# Reshaping an antibody against a RelE/ParE family toxin

Our target was a bacterial RelE/ParE family toxin from a type II toxin-antitoxin system.

Target sequence: MTVAWSPRAISHLADLRAYIARDRPTAAGRVANGLLSAVEALAELPNLGRPGRVSGTRELVVPGTPYVIPYRPRGDHLEIIAVFHGR

Starting antibody Fv, numbered sequentially along each chain: VH: EVQLVQSGAEVKKPGSSVKVSCKASGYDIDDYTMHWVRQAPGQGLEWIGEIEALLDYIKYNQKFKDRATLTVDKSTSTAYMELSSLRSEDTAVYYCARSLINQPPGVLDVWGQGTLVTVSS VL: DIQMTQSPSSVSASVGDRVTITCKASQSIGTDLAWYQQKPGKSPKLLIYKTNYLESGVPSRFSDSGSGTDFTLTISSLQPEDFATYFCQQFNSDPVTFGGGTKVEIK

Predicted starting complex, target first:
């Protein structure tokens, strides 16, 4: 199964990377790459995330980060909906 | 211009409910979390809760969880806070305020003008 | 809940003075703190968050410092428009909590 990032989720990833880079430029790249890698695992394991609050969605909790990634099936691919700070 | 415009002041009797509106303009409400905060006369700020409109995630301060209801009407870009079983100590200015979903979470960068709710017999 | 304790509750100062306001968290919040300014009859206005991230349009005379539990807001040279009440706010943990405020008044 393929994974597709929504325009909204791409924007969220760019924003969080820019925010982290203000203090920790090297860490910003590591966090962004960690999120990308965690999402790649969904292509093989689409049920890896927990059931989401909205019916038909799931949430990937990304270890080592405060981020949660809601996603859903869309025909032949998984759509990455957003990147939330779990706070 | 990004704006949050709230409904007008209200005078309520104890035991009744109030519903305050907060109309958002100049941005997409799905990109932000809407918070509700109140300020009683001569007191500090108290967080009531937040609603995330994209996936309908709602959190309440436990103090208010039994009396407060947060909703969003996406078609009108309007958030609502309803507080039931009003008491005189609920007399306060009620604010809506927004924060980004992801960074920085919970930092309130735009505030409504406030809505005075007075609860008296 | 994380309690935020501000001090002093008020300060009297003159234009040009250096003013320091403190905020203490009941447990570590890292750098997850924001400062707000509120003038009478107005809503709060975001000034600074996460140690020296100034909001757009906020003068450089405003700065903050601290991490963990102890934080300060400093106004390096007080201006007439700076007479207001200042609040700290933690955004580390739910529920969001605010300090009790510090009123900066004309001496």
């Amino acid at each position: 199964m393929t994974v597709a990032w929504s325009p909204r989720a791409i924007s969220h990833l760019a924003d969080l990377r820019a925010y982290i880079a203000r203090d920790r430029p090297t860490a910003a790249g590591r966090v962004a790459n960690g999120l990308l890698s965690a999402v790649e695992a969904l292509a093989e394991l689409p049920n890896l995330g927990r059931p989401g609050r909205v019916s038909g969605t799931r949430e990937l909790v990304v270890p080592g980060t405060p981020y949660v990634i809601p996603y859903r099936p869309r025909g032949d691919h998984l759509e990455i909906i957003a990147v939330f700070h779990g706070r | 211009e990004v704006q949050l415009v709230q409904s007008g002041a209200e005078v309520k009797k104890p035991g009744s409910s109030v519903k305050v509106s907060c109309k958002a303009s100049g941005y997409d409400i799905d990109d932000y979390t809407m918070h509700w905060v109140r300020q009683a006369p001569g007191q500090g700020l108290e967080w009531i809760g937040e609603i995330e409109a994209l996936l309908d995630y709602i959190k309440y301060n436990q103090k208010f969880k039994d009396r407060a209801t947060l909703t969003v009407d996406k078609s009108t870009s309007t958030a609502y806070m309803e507080l039931s079983s009003l008491r005189s100590e609920d007399t306060a200015v009620y604010y809506c305020a927004r924060s980004l979903i992801n960074q920085p979470p919970g930092v309130l960068d735009v505030w409504g003008q406030g809505t005075l709710v007075t609860v008296s017999s | 809940d994380i309690q935020m304790t501000q001090s002093p509750s008020s300060v009297s100062a003159s234009v040009g003075d250096r003013v320091t306001i403190t905020c203490k968290a009941s447990q570590s919040i890292g750098t997850d703190l924001a400062w707000y300014q509120q003038k009478p009859g107005k809503s709060p206005k975001l000034l600074i968050y996460k140690t020296n991230y100034l909001e757009s349009g906020v003068p450089s005379r405003f700065s903050d410092s601290g991490s963990g539990t102890d934080f300060t807001l400093t106004i390096s040279s007080l201006q007439p428009e700076d007479f207001a009440t200042y609040f700290c706010q933690q955004f580390n943990s739910d529920p969001v909590t605010f300090g009790g405020g510090t009123k900066v008044e004309i001496k």

Every structure and outcome here came from a prediction, and none from an experiment.

## 1. Light-chain D94N

Light-chain D94N came out behind in the prediction, so the starting design remained our reference, the best so far. Asp94, in CDR-L3, had formed a salt bridge with target Arg87. Asparagine kept the shape but dropped the charge, which probably explained the loss, although the variant could not be placed reliably on the target.

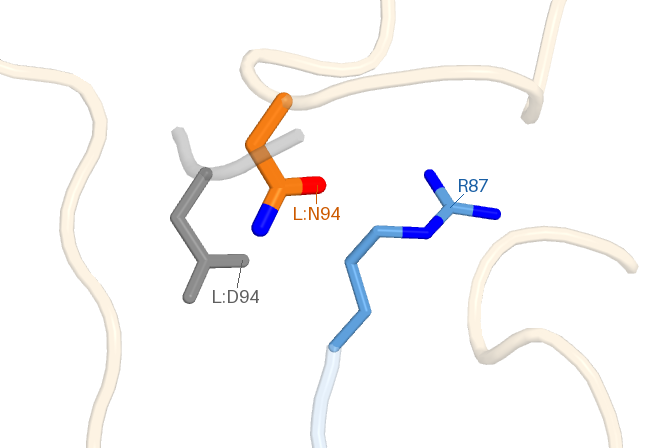
Light-chain D94N beside target Arg87, with the old side chain in gray, the new one in orange and the target in blue. Only one of the repeated predictions is pictured each time, with dashes for its possible hydrogen bonds; some don't hold up in repeat predictions, and the text doesn't count them.

## 2. Heavy-chain D28G and light-chain Y53R

Pairing heavy-chain D28G with light-chain Y53R brought a large predicted loss. Asp28, in CDR-H1, had made a salt bridge to target Arg8, while Tyr53, in CDR-L2, had rested against target Arg22 and hydrogen-bonded to target Asp23. Removing an acid near one arginine and adding positive charge near another could both have hurt, but the new binding geometry was uncertain.

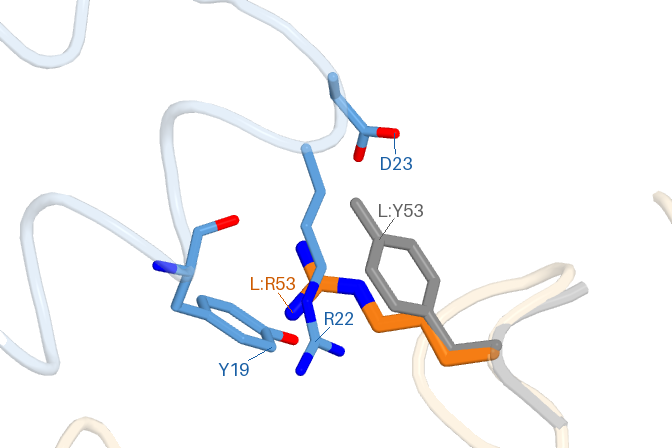
Light-chain Y53R, overlaid on the reference pose, with target Tyr19, Arg22 and Asp23.

## 3. Heavy-chain Y57N and light-chain D94W

Heavy-chain Y57N with light-chain D94W was predicted to be severely damaging. Tyr57, in CDR-H2, had lain against target Arg53 and Phe84 and hydrogen-bonded to target Glu59. The variant gave up both that ring and the acid facing target Arg87. No dependable pose emerged, and the blame could not be divided.

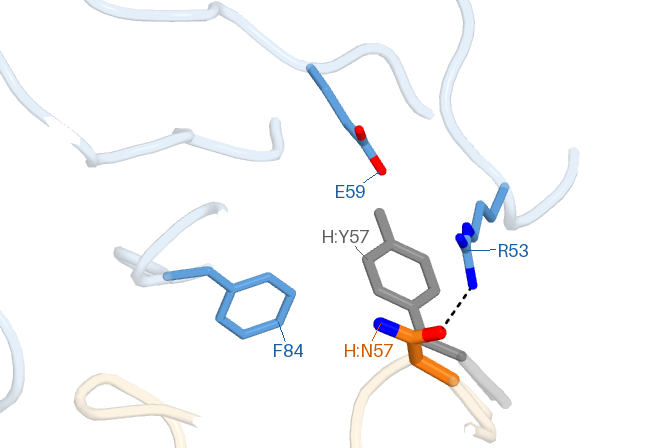
Heavy-chain Y57N among target Arg53, Glu59 and Phe84.

## 4. Heavy-chain E52Q and N102T

With heavy-chain E52Q and N102T, predicted affinity was much higher, and this variant became the reference. In CDR-H2, Glu52 had packed against target Phe84, whereas Gln52 only grazed it. In CDR-H3, Asn102 had touched target His12 and Phe84 and hydrogen-bonded to the His12 backbone; Thr102 sat against His12 and Asp15 on the target's helix.

Nearby contacts shifted too, with heavy-chain Gln103 letting go of target Leu16 and Tyr67. Removing a charge beside an aromatic ring may have helped, as may threonine's compact shape, but this comparison could not separate the two.

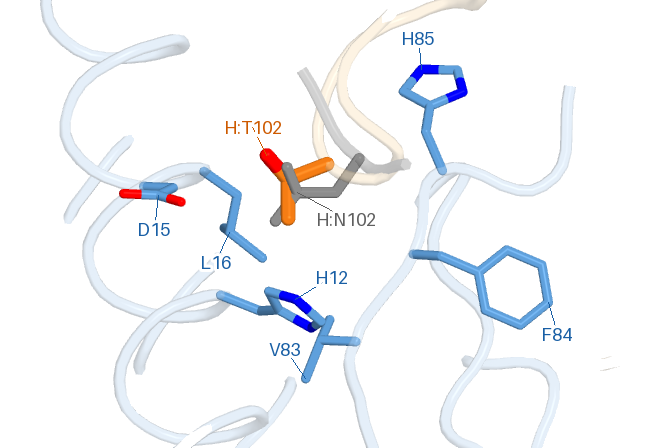
Heavy-chain N102T with target His12, Asp15, Leu16 and Phe84.

## 5. Heavy-chain L55Y

Heavy-chain L55Y gave a predicted loss. Leu55, in CDR-H2, had contacted target Val54 and Pro70. Tyrosine reached further, adding hydrogen bonds to the target's Thr57, Glu59 and Arg53 backbone. So why the loss? Heavy-chain Tyr57 lost its own hold on Glu59, suggesting that the bulky newcomer competed with a valuable neighbour.

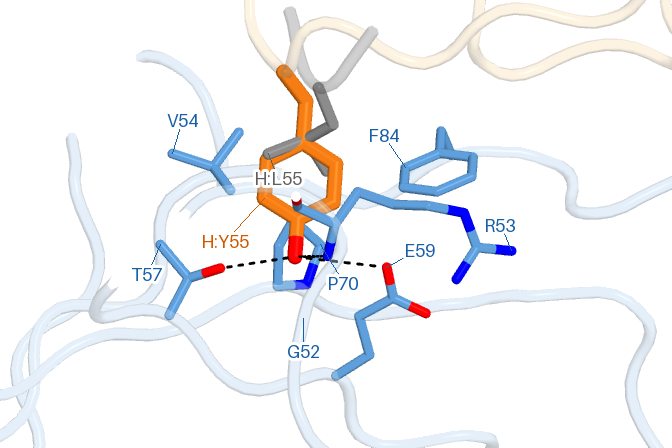
Heavy-chain L55Y among target Arg53, Val54, Thr57, Glu59 and Pro70.

## 6. Heavy-chain T102I and Q103I

Together, heavy-chain T102I and Q103I were predicted to be tolerated, with no clear change, and the reference stood. Ile102 kept threonine's partners, spread onto target Leu16 and Tyr19, and hydrogen-bonded through its backbone to target Tyr67. Ile103 met Tyr19 as glutamine had. The extra packing bought nothing overall, though opposing effects might have cancelled.

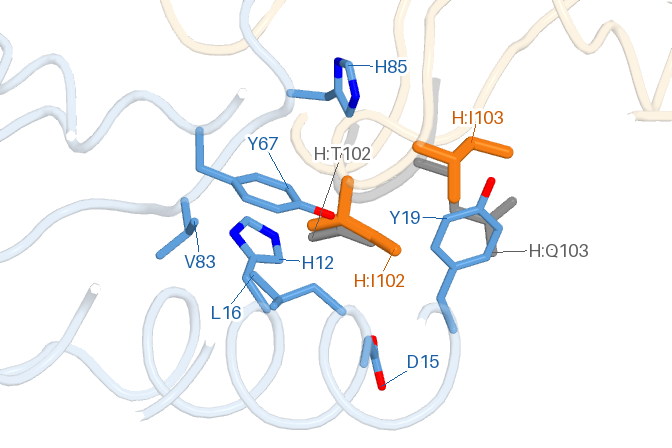
Heavy-chain T102I and Q103I with target His12, Asp15, Leu16, Tyr19 and Tyr67.

## 7. Heavy-chain Q103L

Predicted affinity was lower with heavy-chain Q103L. Both glutamine and leucine leaned on target Tyr19, so the contacts did not explain the difference. Perhaps a polar tip suited this part of CDR-H3 better.

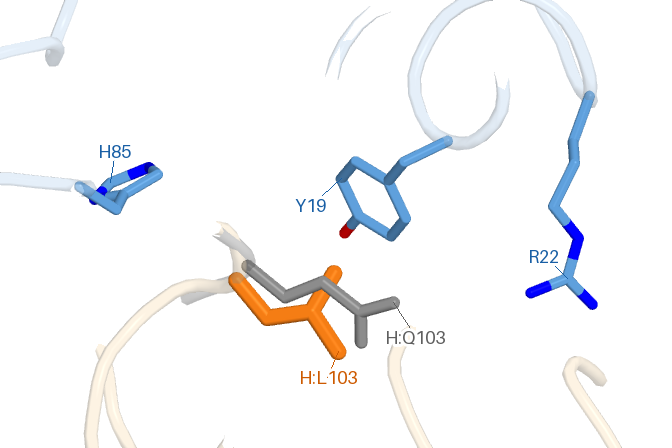
Heavy-chain Q103L near target Tyr19, Arg22 and His85.

## 8. Heavy-chain Y57F and P104E

The variant carrying heavy-chain Y57F and P104E fell far behind in the prediction. Lacking tyrosine's hydroxyl, Phe57 kept target Arg53 but lost Glu59 and Phe84, and heavy-chain Leu55 slipped off target Val54. Glu104 retained proline's contacts with target Tyr19 and His85 and added a hydrogen bond to Tyr19. The missing hydroxyl, a more flexible CDR-H3 or both could have been responsible.

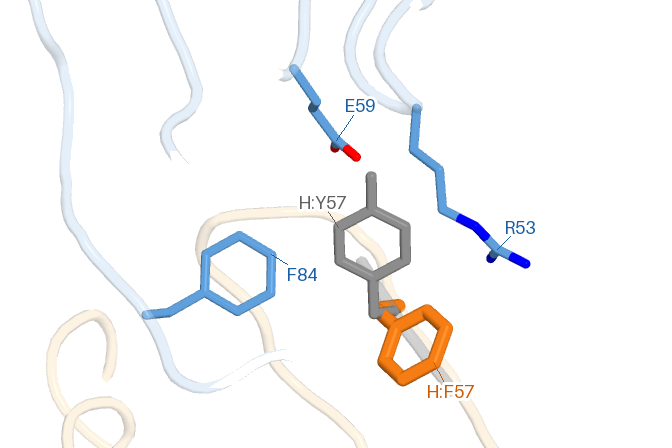
Heavy-chain Y57F beside target Arg53, Glu59 and Phe84.

## 9. Heavy-chain D31T

Heavy-chain D31T produced a large predicted loss on its own. Asp31, in CDR-H1, had done two jobs, forming a salt bridge with target Arg8 and a hydrogen bond with target His12. Threonine hardly reached either, apparently lacking the charge and length that this helical patch favored.

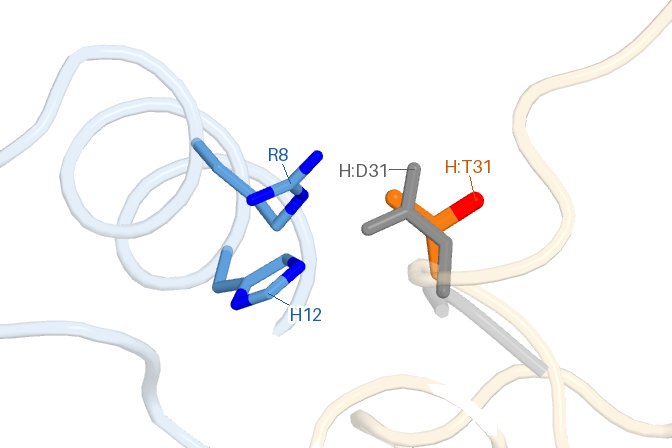
Heavy-chain D31T facing target Arg8 and His12.

## 10. Heavy-chain P104S

The mutation P104S in the heavy chain was predicted to be damaging. Proline had packed against target Tyr19 and His85. Serine offered a hydrogen bond to Tyr19 instead, while heavy-chain Pro105 picked up His85. That trade seemingly failed to replace the surface and stiffness of the proline ring.

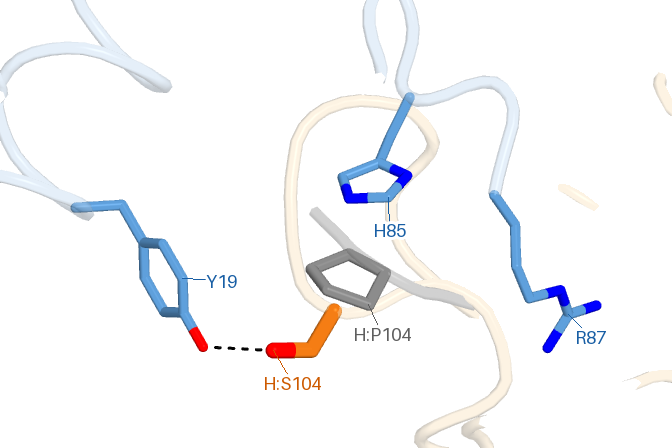
Heavy-chain P104S with target Tyr19, His85 and Arg87.

## 11. Light-chain Y53G

Light-chain Y53G left predicted affinity about level and was not carried forward. Tyrosine's hydrogen bond to target Asp23 disappeared, and its contact with target Arg22 almost did, while heavy-chain Leu100 came against target Asp15. Either the ring had contributed little or adjustments elsewhere compensated. In hindsight, its removal alone was unlikely to explain variant 2.

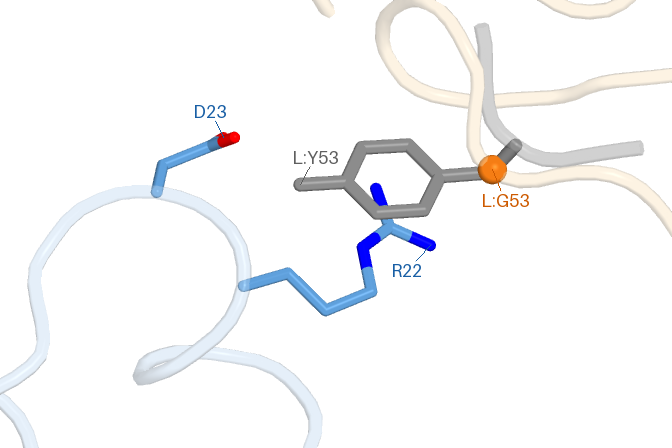
Light-chain Y53G next to target Arg22 and Asp23.

## 12. Heavy-chain Y57F and P105A

Combining heavy-chain Y57F and P105A made predicted affinity much lower. Phe57 again held only target Arg53, losing Glu59 and Phe84. In CDR-H3, Ala105 exchanged proline's packing against target Arg87 for a hydrogen bond from its own backbone. Two large losses now shared Y57F, which pointed toward the hydroxyl, although that mutation was never tested alone.

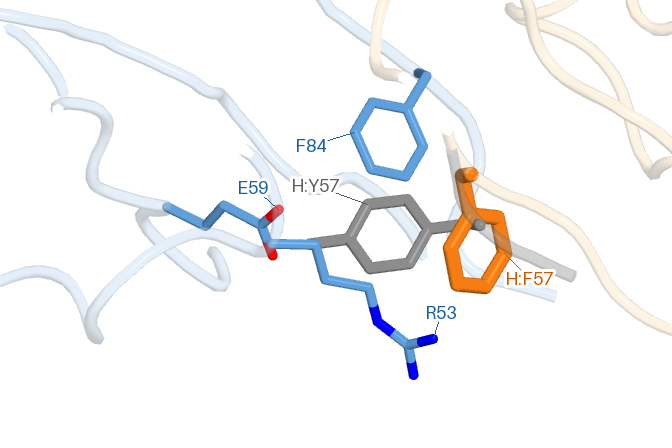
Heavy-chain Y57F with target Arg53, Glu59 and Phe84.

## 13. Heavy-chain L100R

Heavy-chain L100R came out ahead in the prediction and joined E52Q and N102T in the reference. Leu100, in CDR-H3, had made no consistent contact with the target, and arginine only brushed target Asp15. Attraction between opposite charges was a plausible reason, but so faint a contact could not establish it.

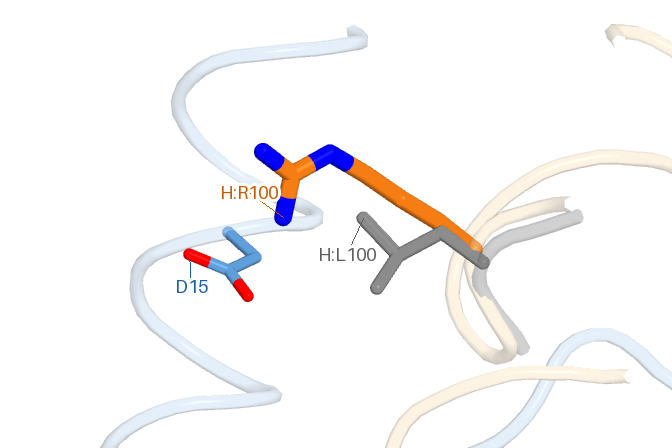
Heavy-chain L100R near target Asp15.

## 14. Heavy-chain T102N

Restoring the original residue with heavy-chain T102N gave a predicted loss, so threonine stayed. Asparagine recovered its hydrogen bond to the backbone of target His12 but surrendered threonine's packing against target Asp15 and Leu16. This isolated position 102, suggesting that fit along the helix mattered more than that bond and that N102T had contributed in variant 4.

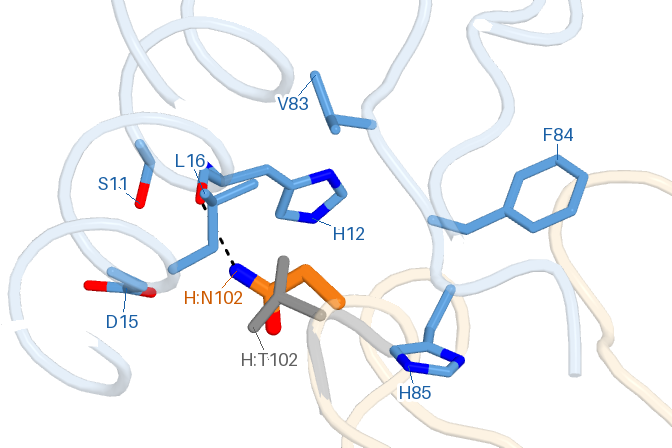
Heavy-chain T102N with target His12, Asp15, Leu16 and Phe84.

## 15. Heavy-chain L55Q

Heavy-chain L55Q was predicted to be advantageous and entered the reference. Glutamine preserved leucine's packing against target Val54 and Pro70, added Phe84, and hydrogen-bonded to target Thr57 and Glu59. Recall that tyrosine had made those bonds too. This time, however, heavy-chain Tyr57 kept Glu59 and gained a hydrogen bond to target Arg50. The slimmer side chain apparently left its neighbour room.

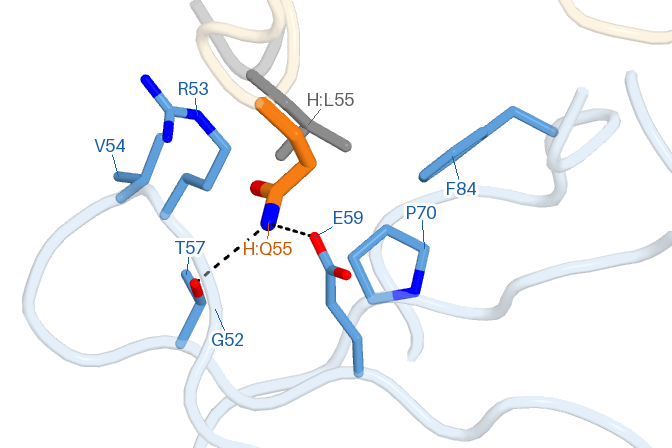
Heavy-chain L55Q among target Val54, Thr57, Glu59, Pro70 and Phe84.

## 16. Heavy-chain Q52E and Y57S

Heavy-chain Q52E with Y57S came out far behind in the prediction. Glu52 lost glutamine's light touch on target Phe84. Ser57 hydrogen-bonded to target Arg53 but gave up tyrosine's packing and its bonds to target Arg50 and Glu59, while heavy-chain Gln55 lost target Val54 and Thr57. The CDR-H2 network seemed to loosen, though either mutation could have contributed.

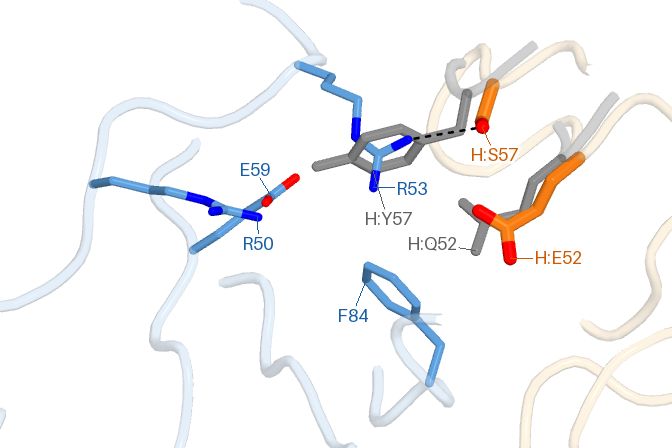
Heavy-chain Q52E and Y57S with target Arg50, Arg53, Glu59 and Phe84.

## What the target favored

The best design was variant 15, which carried heavy-chain E52Q, L55Q, L100R and N102T and had much higher predicted affinity than the start.

Final sequence: VH: EVQLVQSGAEVKKPGSSVKVSCKASGYDIDDYTMHWVRQAPGQGLEWIGEIQALQDYIKYNQKFKDRATLTVDKSTSTAYMELSSLRSEDTAVYYCARSRITQPPGVLDVWGQGTLVTVSS VL: DIQMTQSPSSVSASVGDRVTITCKASQSIGTDLAWYQQKPGKSPKLLIYKTNYLESGVPSRFSDSGSGTDFTLTISSLQPEDFATYFCQQFNSDPVTFGGGTKVEIK

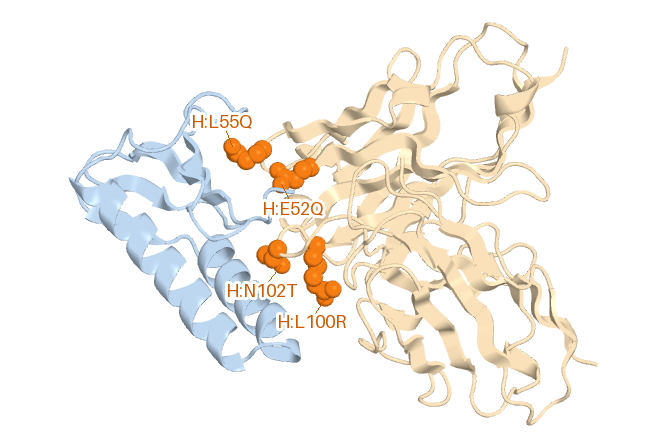
The final complex, with the target in pale blue, the binder in pale orange and the side chains changed from the start as orange spheres.

So what should we take away? First, the predictions favored acids facing the target's Arg8 and Arg87. Heavy-chain Asp31 met Arg8, alongside Asp28 and Asp30, and light-chain Asp94 met Arg87. Neutral replacements at either 31 or 94 were costly.

Second, they favored tyrosine at heavy-chain 57, offering a ring to target Arg53 and Phe84 and a hydroxyl to target Glu59, with a slender, polar glutamine at heavy-chain 55. Glutamine at heavy-chain 52 was retained, but its own contribution remained unresolved.

Third, in heavy-chain CDR-H3 they favored arginine at 100 near target Asp15, a side chain such as threonine at 102 to fit the helix, and glutamine at 103 and proline at 104 against target Tyr19. Light-chain Tyr53, for all its contacts, appeared dispensable.

Finally, the predictions argued against crowding or replacing heavy-chain Tyr57, and against accepting a new hydrogen bond at the price of existing packing, as happened at heavy-chain positions 102 and 104.